Designing an antibody against the UBX domain of plant UBX domain-containing protein 1

The target is the UBX domain of Arabidopsis thaliana plant UBX domain-containing protein 1: SKLTKAVIRVRFPDNHTLEATFHPSEKIQGLIDLVKRVVAHPDVPFYLYTTPPKKQIKDFSQDFYSAGFVPGAIVYF

The starting antibody Fv, numbered sequentially along its heavy (H:) and light (L:) chains, with target residues left unprefixed, is: VH: EVQLVESGGGLVQPGGSLRLSCAASGFDFSLFTMNWVRQAPGKGLEWVGQIRSKPHSYTTHYAESVKGRFTISRDDSKNSLYLQMNSLKTEDTAVYYCARSHGHFPEYFYWGQGTTVTVSS VL: DIVMTQTPLSLSVTPGQPASISCKSSQSLLELGLDGYLNWVLQKPGQSPQRLIYEISKRDSGVPDRFSGSGSGTDFTLKISRVEAEDVGVYYCMQQGDKITFGQGTKLEIK

Every structure and binding change here is predicted by a computational model, not measured.

1. Briefly, what does methionine in place of H:Leu31 do to binding? Prediction: it impairs it. Leucine rests against the target's Leu3, Tyr65 and Val70, whereas methionine loses Leu3, and H:Phe105 also leaves Arg9 and Pro71. New contacts form elsewhere, but branched leucine may fit this hydrophobic patch better. The starting design remains the current lead.

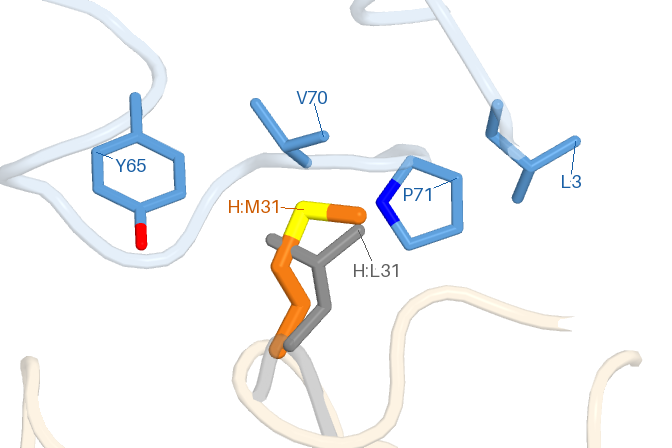
Methionine (orange) in place of H:Leu31 (gray), with target Leu3, Tyr65, Val70 and Pro71 in blue. Dashes in these pictures mark polar contacts in a single prediction; a bond that most other predictions lack is treated as absent in the text.

2. What happens with asparagine in place of H:His102, alanine in place of H:Gly103 and leucine in place of H:Phe105? Prediction: binding improves slightly. Asparagine gives up histidine's hydrogen bond to the Val70 backbone, and alanine, like glycine, only grazes Thr51 and Pro52. Leucine keeps Gly72 and Ala73 but trades Val7, Arg9 and Pro71 for Ile74. No single replacement can take the credit, and all three enter the current lead.

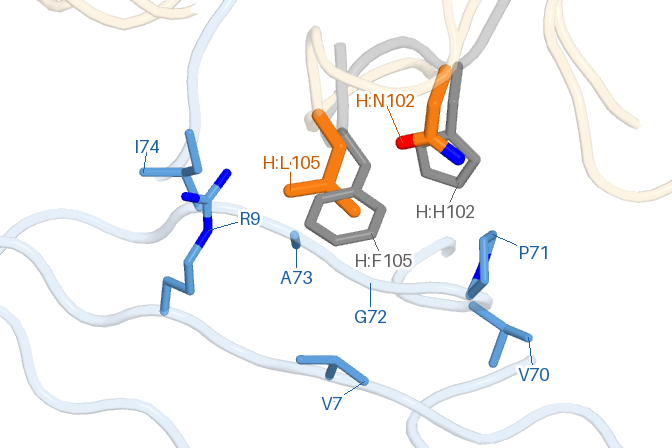
Leucine in place of H:Phe105 and asparagine in place of H:His102, with target Val7, Arg9 and Val70 through Ile74.

3. Should methionine in place of L:Gly97 go into affinity maturation? Prediction: no, it seems to undermine binding severely. Methionine presses against Pro52, which glycine hardly reaches, while H:His104 and L:Gly33 lose their hydrogen bonds to Thr51 and other light-chain residues engage it. The added bulk may disturb the fit around this target loop.

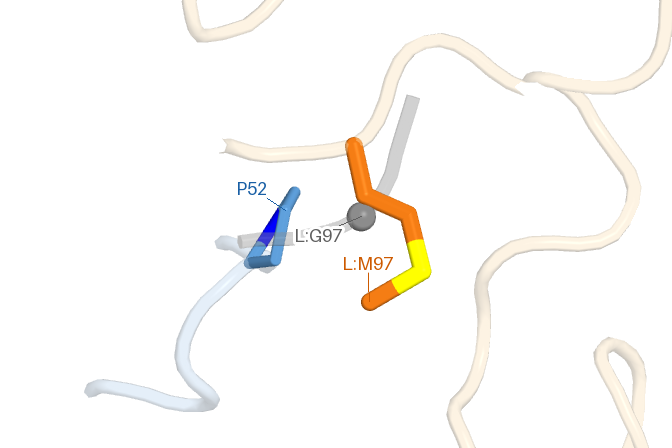
Methionine in place of L:Gly97, with target Pro52.

4. Would a mutant with methionine in place of L:Leu34, phenylalanine in place of L:Gly97 and isoleucine in place of L:Asp98 be a stronger or weaker binder? Prediction: weaker. Methionine preserves leucine's contact with Pro52 and phenylalanine joins it, but isoleucine loses aspartate's faint touch on Pro52 and Pro53. H:His104 and L:Tyr37 stop hydrogen bonding to the Thr51 backbone. Crowding at L:97 is again plausible, though not isolated here.

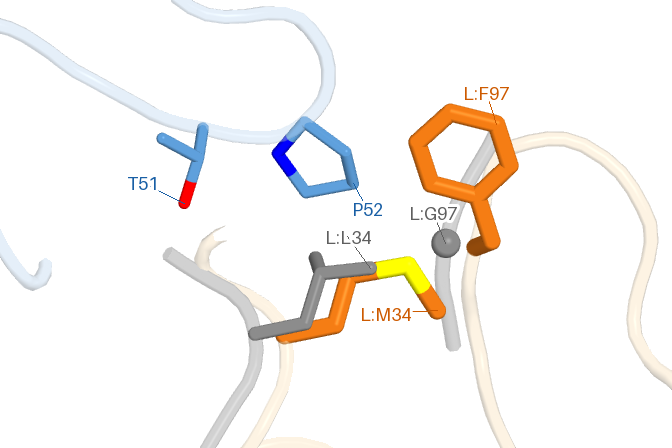
Methionine in place of L:Leu34 and phenylalanine in place of L:Gly97, with target Thr51 and Pro52.

5. What do valine in place of H:Phe32, tyrosine in place of L:Leu32 and valine in place of L:Asp98 do to binding? Prediction: they impair it. H:Val32 loses the aromatic ring's contact with Pro71, and L:Tyr32 stays peripheral. L:Val98 settles against Pro52 and Pro53, and Arg11 switches its salt bridge from L:Asp35 to L:Glu55. Losing the ring on Pro71 may outweigh the gains.

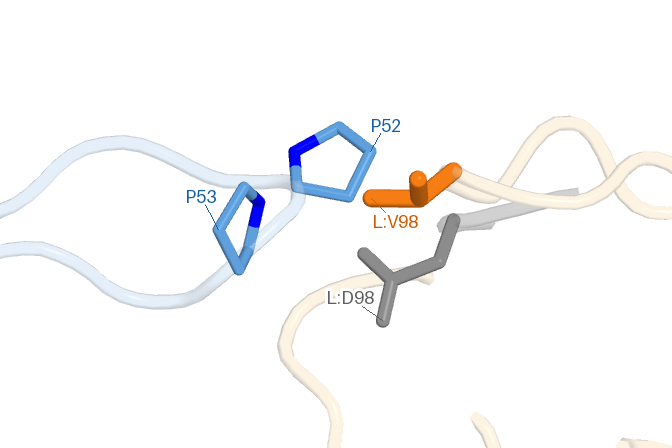
Valine in place of L:Asp98, with target Pro52 and Pro53.

6. What happens if we go with valine in place of H:Phe32 and asparagine in place of H:Pro55? Prediction: binding gets much weaker. Valine again falls short of Pro71. Where proline lies against Tyr65 and Gly68, asparagine hydrogen bonds to the Tyr65 backbone and touches Ser66. H:His104 also loses its bond to Thr51. The new polar contact seems a poor exchange, though either replacement could be responsible.

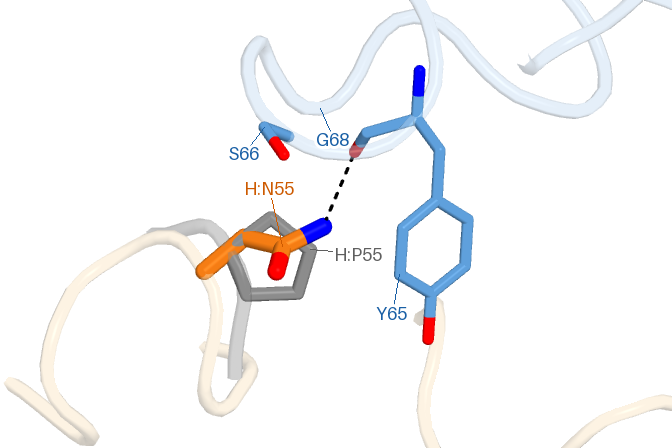
Asparagine in place of H:Pro55, with target Tyr65, Ser66 and Gly68.

7. Should tyrosine in place of H:Arg52, tyrosine in place of H:Leu105 and threonine in place of L:Tyr37 go forward? Prediction: no, binding looks far weaker. The replacements remove arginine's hydrogen bond to the Pro52 backbone, leucine's fit along Gly72 to Ile74, and a tyrosine that bonds to Thr51 while covering Pro52. The mutant cannot be placed reliably on the target, so its own contacts are unknown.

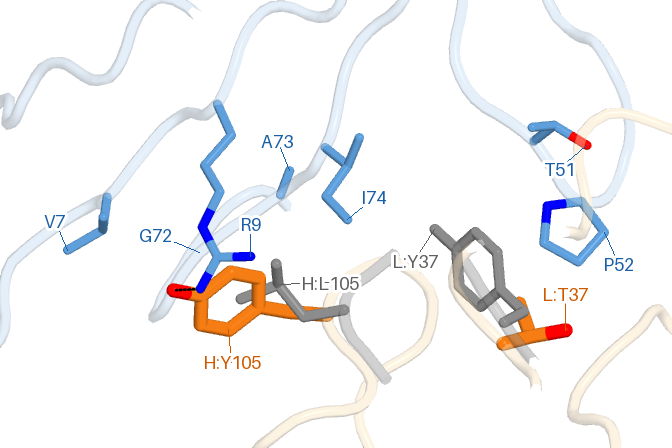
Tyrosine in place of H:Leu105 and threonine in place of L:Tyr37, with target residues including Thr51, Pro52 and Gly72 through Ile74.

8. Would phenylalanine in place of H:Pro55, tryptophan in place of H:Asn102 and tryptophan in place of L:Gly97 make a stronger or weaker candidate? Prediction: far weaker. In the current lead, proline meets Tyr65 and Gly68, asparagine skims Val70 to Gly72, and glycine skims Pro52. Three large rings may overfill these spaces, but no dependable binding geometry emerges to confirm it.

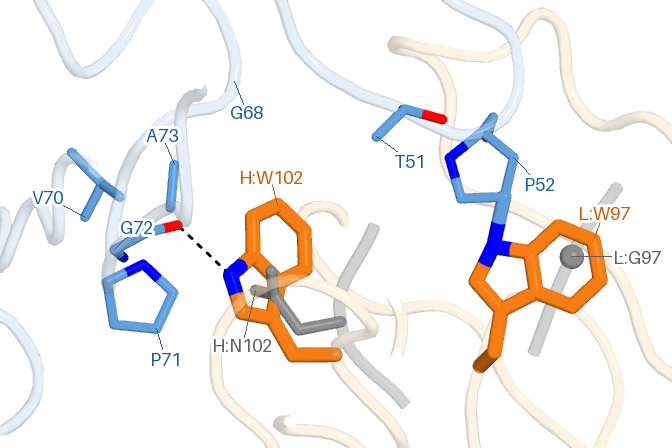
Tryptophan in place of both H:Asn102 and L:Gly97, with target Thr51, Pro52, Gly68 and Val70 through Ala73.

9. How do threonine in place of H:His56 and tryptophan in place of L:Asp35 affect binding? Prediction: they impair it. H:56 stays marginal near Gly68. Tryptophan lies against Arg11 and bonds to Tyr76 through its backbone, but cannot supply aspartate's salt bridge to Arg11. That lost charge pairing is a plausible cost, and L:Tyr37 also releases the Thr51 backbone.

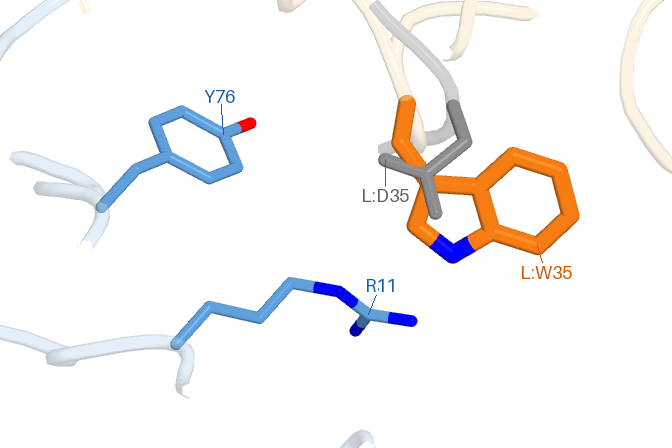
Tryptophan in place of L:Asp35, with target Arg11 and Tyr76.

10. What happens with tyrosine in place of L:Leu32, glycine in place of L:Tyr37 and serine in place of L:Gly97? Prediction: binding weakens sharply. The original leucine and glycine only brush the target, whereas L:Tyr37 engages Thr51 and Pro52. Removing its ring may leave that loop unsupported, but the modelled complex is too uncertain to tell.

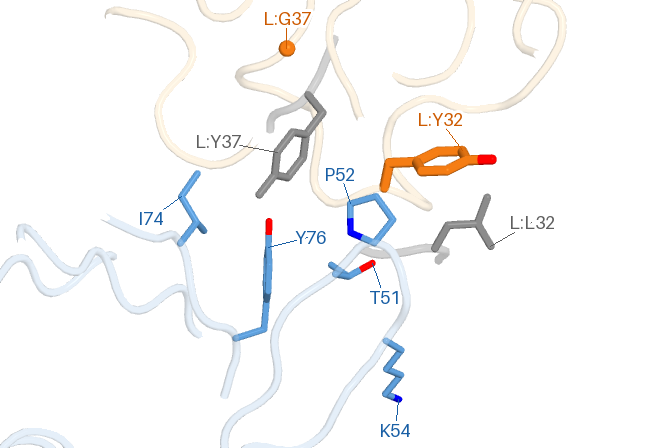
Glycine in place of L:Tyr37 and tyrosine in place of L:Leu32, with target Thr51, Pro52, Lys54, Ile74 and Tyr76.

11. Should phenylalanine in place of H:Asn102, tyrosine in place of H:Ala103 and proline in place of L:Gly33 be kept? Prediction: no, they seem to undermine binding. From formerly marginal positions, phenylalanine covers Val70 and Pro71, and tyrosine grips Pro52. Proline trades glycine's backbone bond to Thr51 for bonds to Arg11 and Tyr76. However, H:His104 loses Thr50, Phe69 and its Thr51 hydrogen bond, suggesting that its seating matters more than the added contacts.

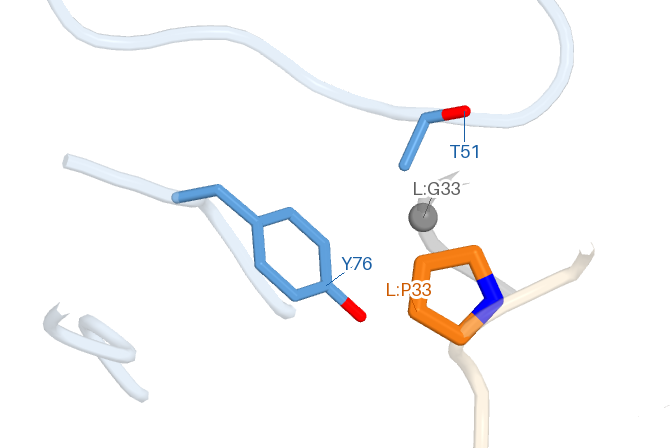
Proline in place of L:Gly33, with target Thr51 and Tyr76.

12. Would the mutant with serine in place of H:His56 and aspartate in place of L:Gly33 bind more strongly or more weakly? Prediction: neither, it seems equivalent. Serine loses a faint touch on Ala67 and Gly68. Aspartate exchanges glycine's Thr51 hydrogen bond for bonds to Tyr49 and Tyr76, perhaps offsetting the loss of the bond from H:His104 to Thr51. The current lead stands.

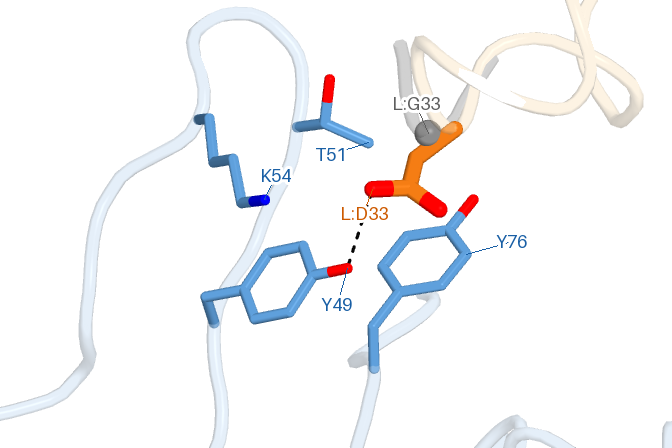
Aspartate in place of L:Gly33, with target Tyr49, Thr51, Lys54 and Tyr76.

13. Briefly, what do valine in place of L:Tyr37 and phenylalanine in place of L:Asp98 do to binding? Prediction: they impair it greatly. Valine lacks the ring and hydroxyl that tyrosine offers Pro52 and Thr51, and phenylalanine adds bulk where aspartate skirts Pro52 and Pro53. As with the earlier mutants lacking L:Tyr37, no trustworthy complex forms, which implicates that residue without isolating it.

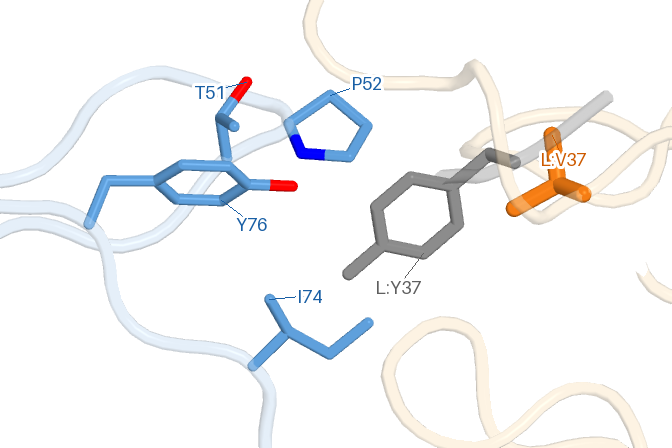
Valine in place of L:Tyr37, with target Thr51, Pro52, Ile74 and Tyr76.

14. What happens if we go with tyrosine in place of H:Pro55? Prediction: binding is roughly unchanged. Tyrosine keeps Tyr65 but loses Gly68. Elsewhere, L:Glu55 gains a salt bridge to Arg11 while L:Tyr37 loses its Thr51 bond. The position apparently tolerates an aromatic ring, but the current lead keeps proline.

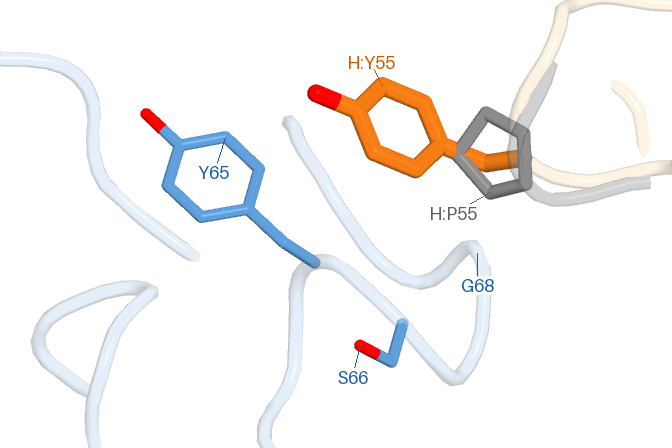
Tyrosine in place of H:Pro55, with target Tyr65, Ser66 and Gly68.

15. Should methionine in place of H:Tyr108 go into affinity maturation? Prediction: probably not, as binding is likely weaker. Tyrosine rests on Pro71, which methionine scarcely reaches, and Arg11 swaps L:Asp35 for L:Glu55. Aromatic faces pack well against proline rings, which may explain the preference.

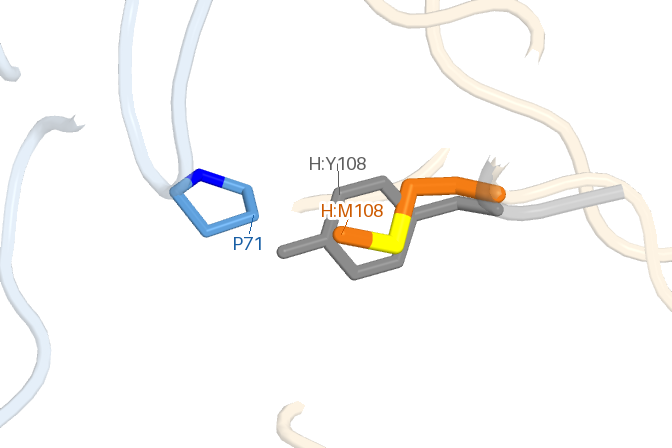
Methionine in place of H:Tyr108, with target Pro71.

16. Would proline in place of L:Gly36 and glutamate in place of L:Asp98 make a stronger or weaker candidate? Prediction: stronger. Glycine only skims Arg11 and Tyr76, whereas proline sits against hydrophobic Ile74 and may stiffen its own loop. The longer glutamate turns a faint touch on Pro52 and Pro53 into packing. L:Tyr37 loses its Thr51 bond, so that bond appears dispensable. Both replacements join the current lead, their separate effects unknown.

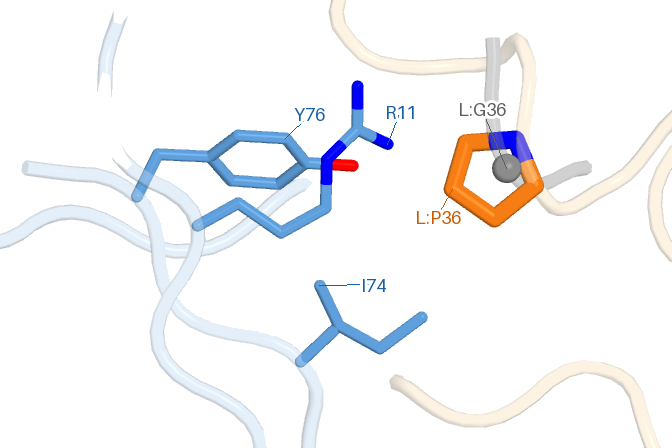
Proline in place of L:Gly36, with target Arg11, Ile74 and Tyr76.

17. How does alanine in place of H:Leu105 affect binding? Prediction: it improves it slightly. Alanine only grazes Gly72 and Ala73, where leucine packs, while H:Leu31 gains Pro71. A smaller side chain may let its neighbors settle closer, though the contacts do not fully explain the gain. This mutant becomes the current lead.

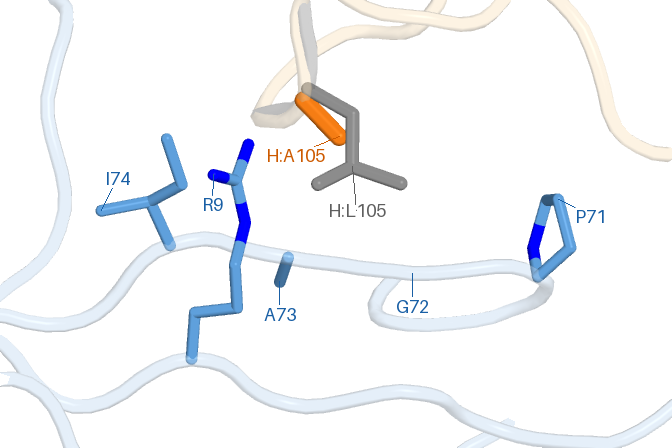
Alanine in place of H:Leu105, with target Arg9 and Pro71 through Ile74.

18. What happens with tyrosine in place of H:Lys54? Prediction: little, as binding stays about the same. Either side chain merely brushes Tyr65. H:Arg52 and H:His56 gain hydrogen bonds to the backbones of Pro52 and Gly68, respectively, without evident benefit, and the current lead keeps lysine.

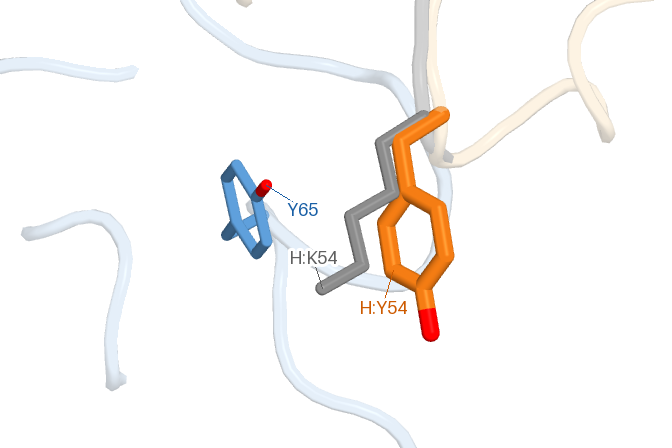
Tyrosine in place of H:Lys54, with target Tyr65.

The best design carries H:Asn102, H:Ala103, H:Ala105, L:Pro36 and L:Glu98, has a confidently modelled interface, and is predicted to bind far better than the start: VH: EVQLVESGGGLVQPGGSLRLSCAASGFDFSLFTMNWVRQAPGKGLEWVGQIRSKPHSYTTHYAESVKGRFTISRDDSKNSLYLQMNSLKTEDTAVYYCARSNAHAPEYFYWGQGTTVTVSS VL: DIVMTQTPLSLSVTPGQPASISCKSSQSLLELGLDPYLNWVLQKPGQSPQRLIYEISKRDSGVPDRFSGSGSGTDFTLKISRVEAEDVGVYYCMQQGEKITFGQGTKLEIK

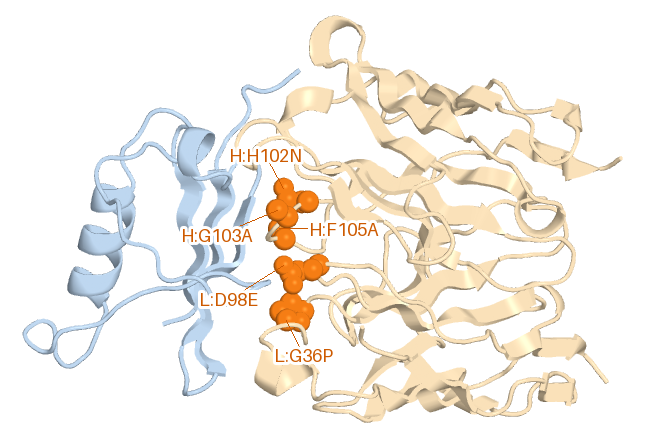
The final complex, with the target pale blue, the binder pale orange and side chains that differ from the start as orange spheres.

The predictions favor a binder that seats H:His104 against Thr50, Phe69 and Ala73, hydrogen bonded to the backbones of Thr51 and Ile74. Around Tyr65, Val70 and Pro71, they favor branched, hydrophobic H:Leu31 and probably aromatic rings at H:32 and H:108. Prolines at H:106 and L:36 cover Ile74, while L:Leu34 and the long side chain of L:Glu98 meet Pro52. Acidic residues answer the target's arginines, H:Glu107 and L:Glu55 pairing with Arg9 and L:Asp35 with Arg11. Small residues are preferred at L:97 and, slightly, at H:105.

The predictions argue against bulk at L:97 and, on the evidence of combined replacements only, against shrinking L:Tyr37 or H:Phe32, removing the charge of L:Asp35, or adding large rings at H:102 and H:103 that may unseat H:His104.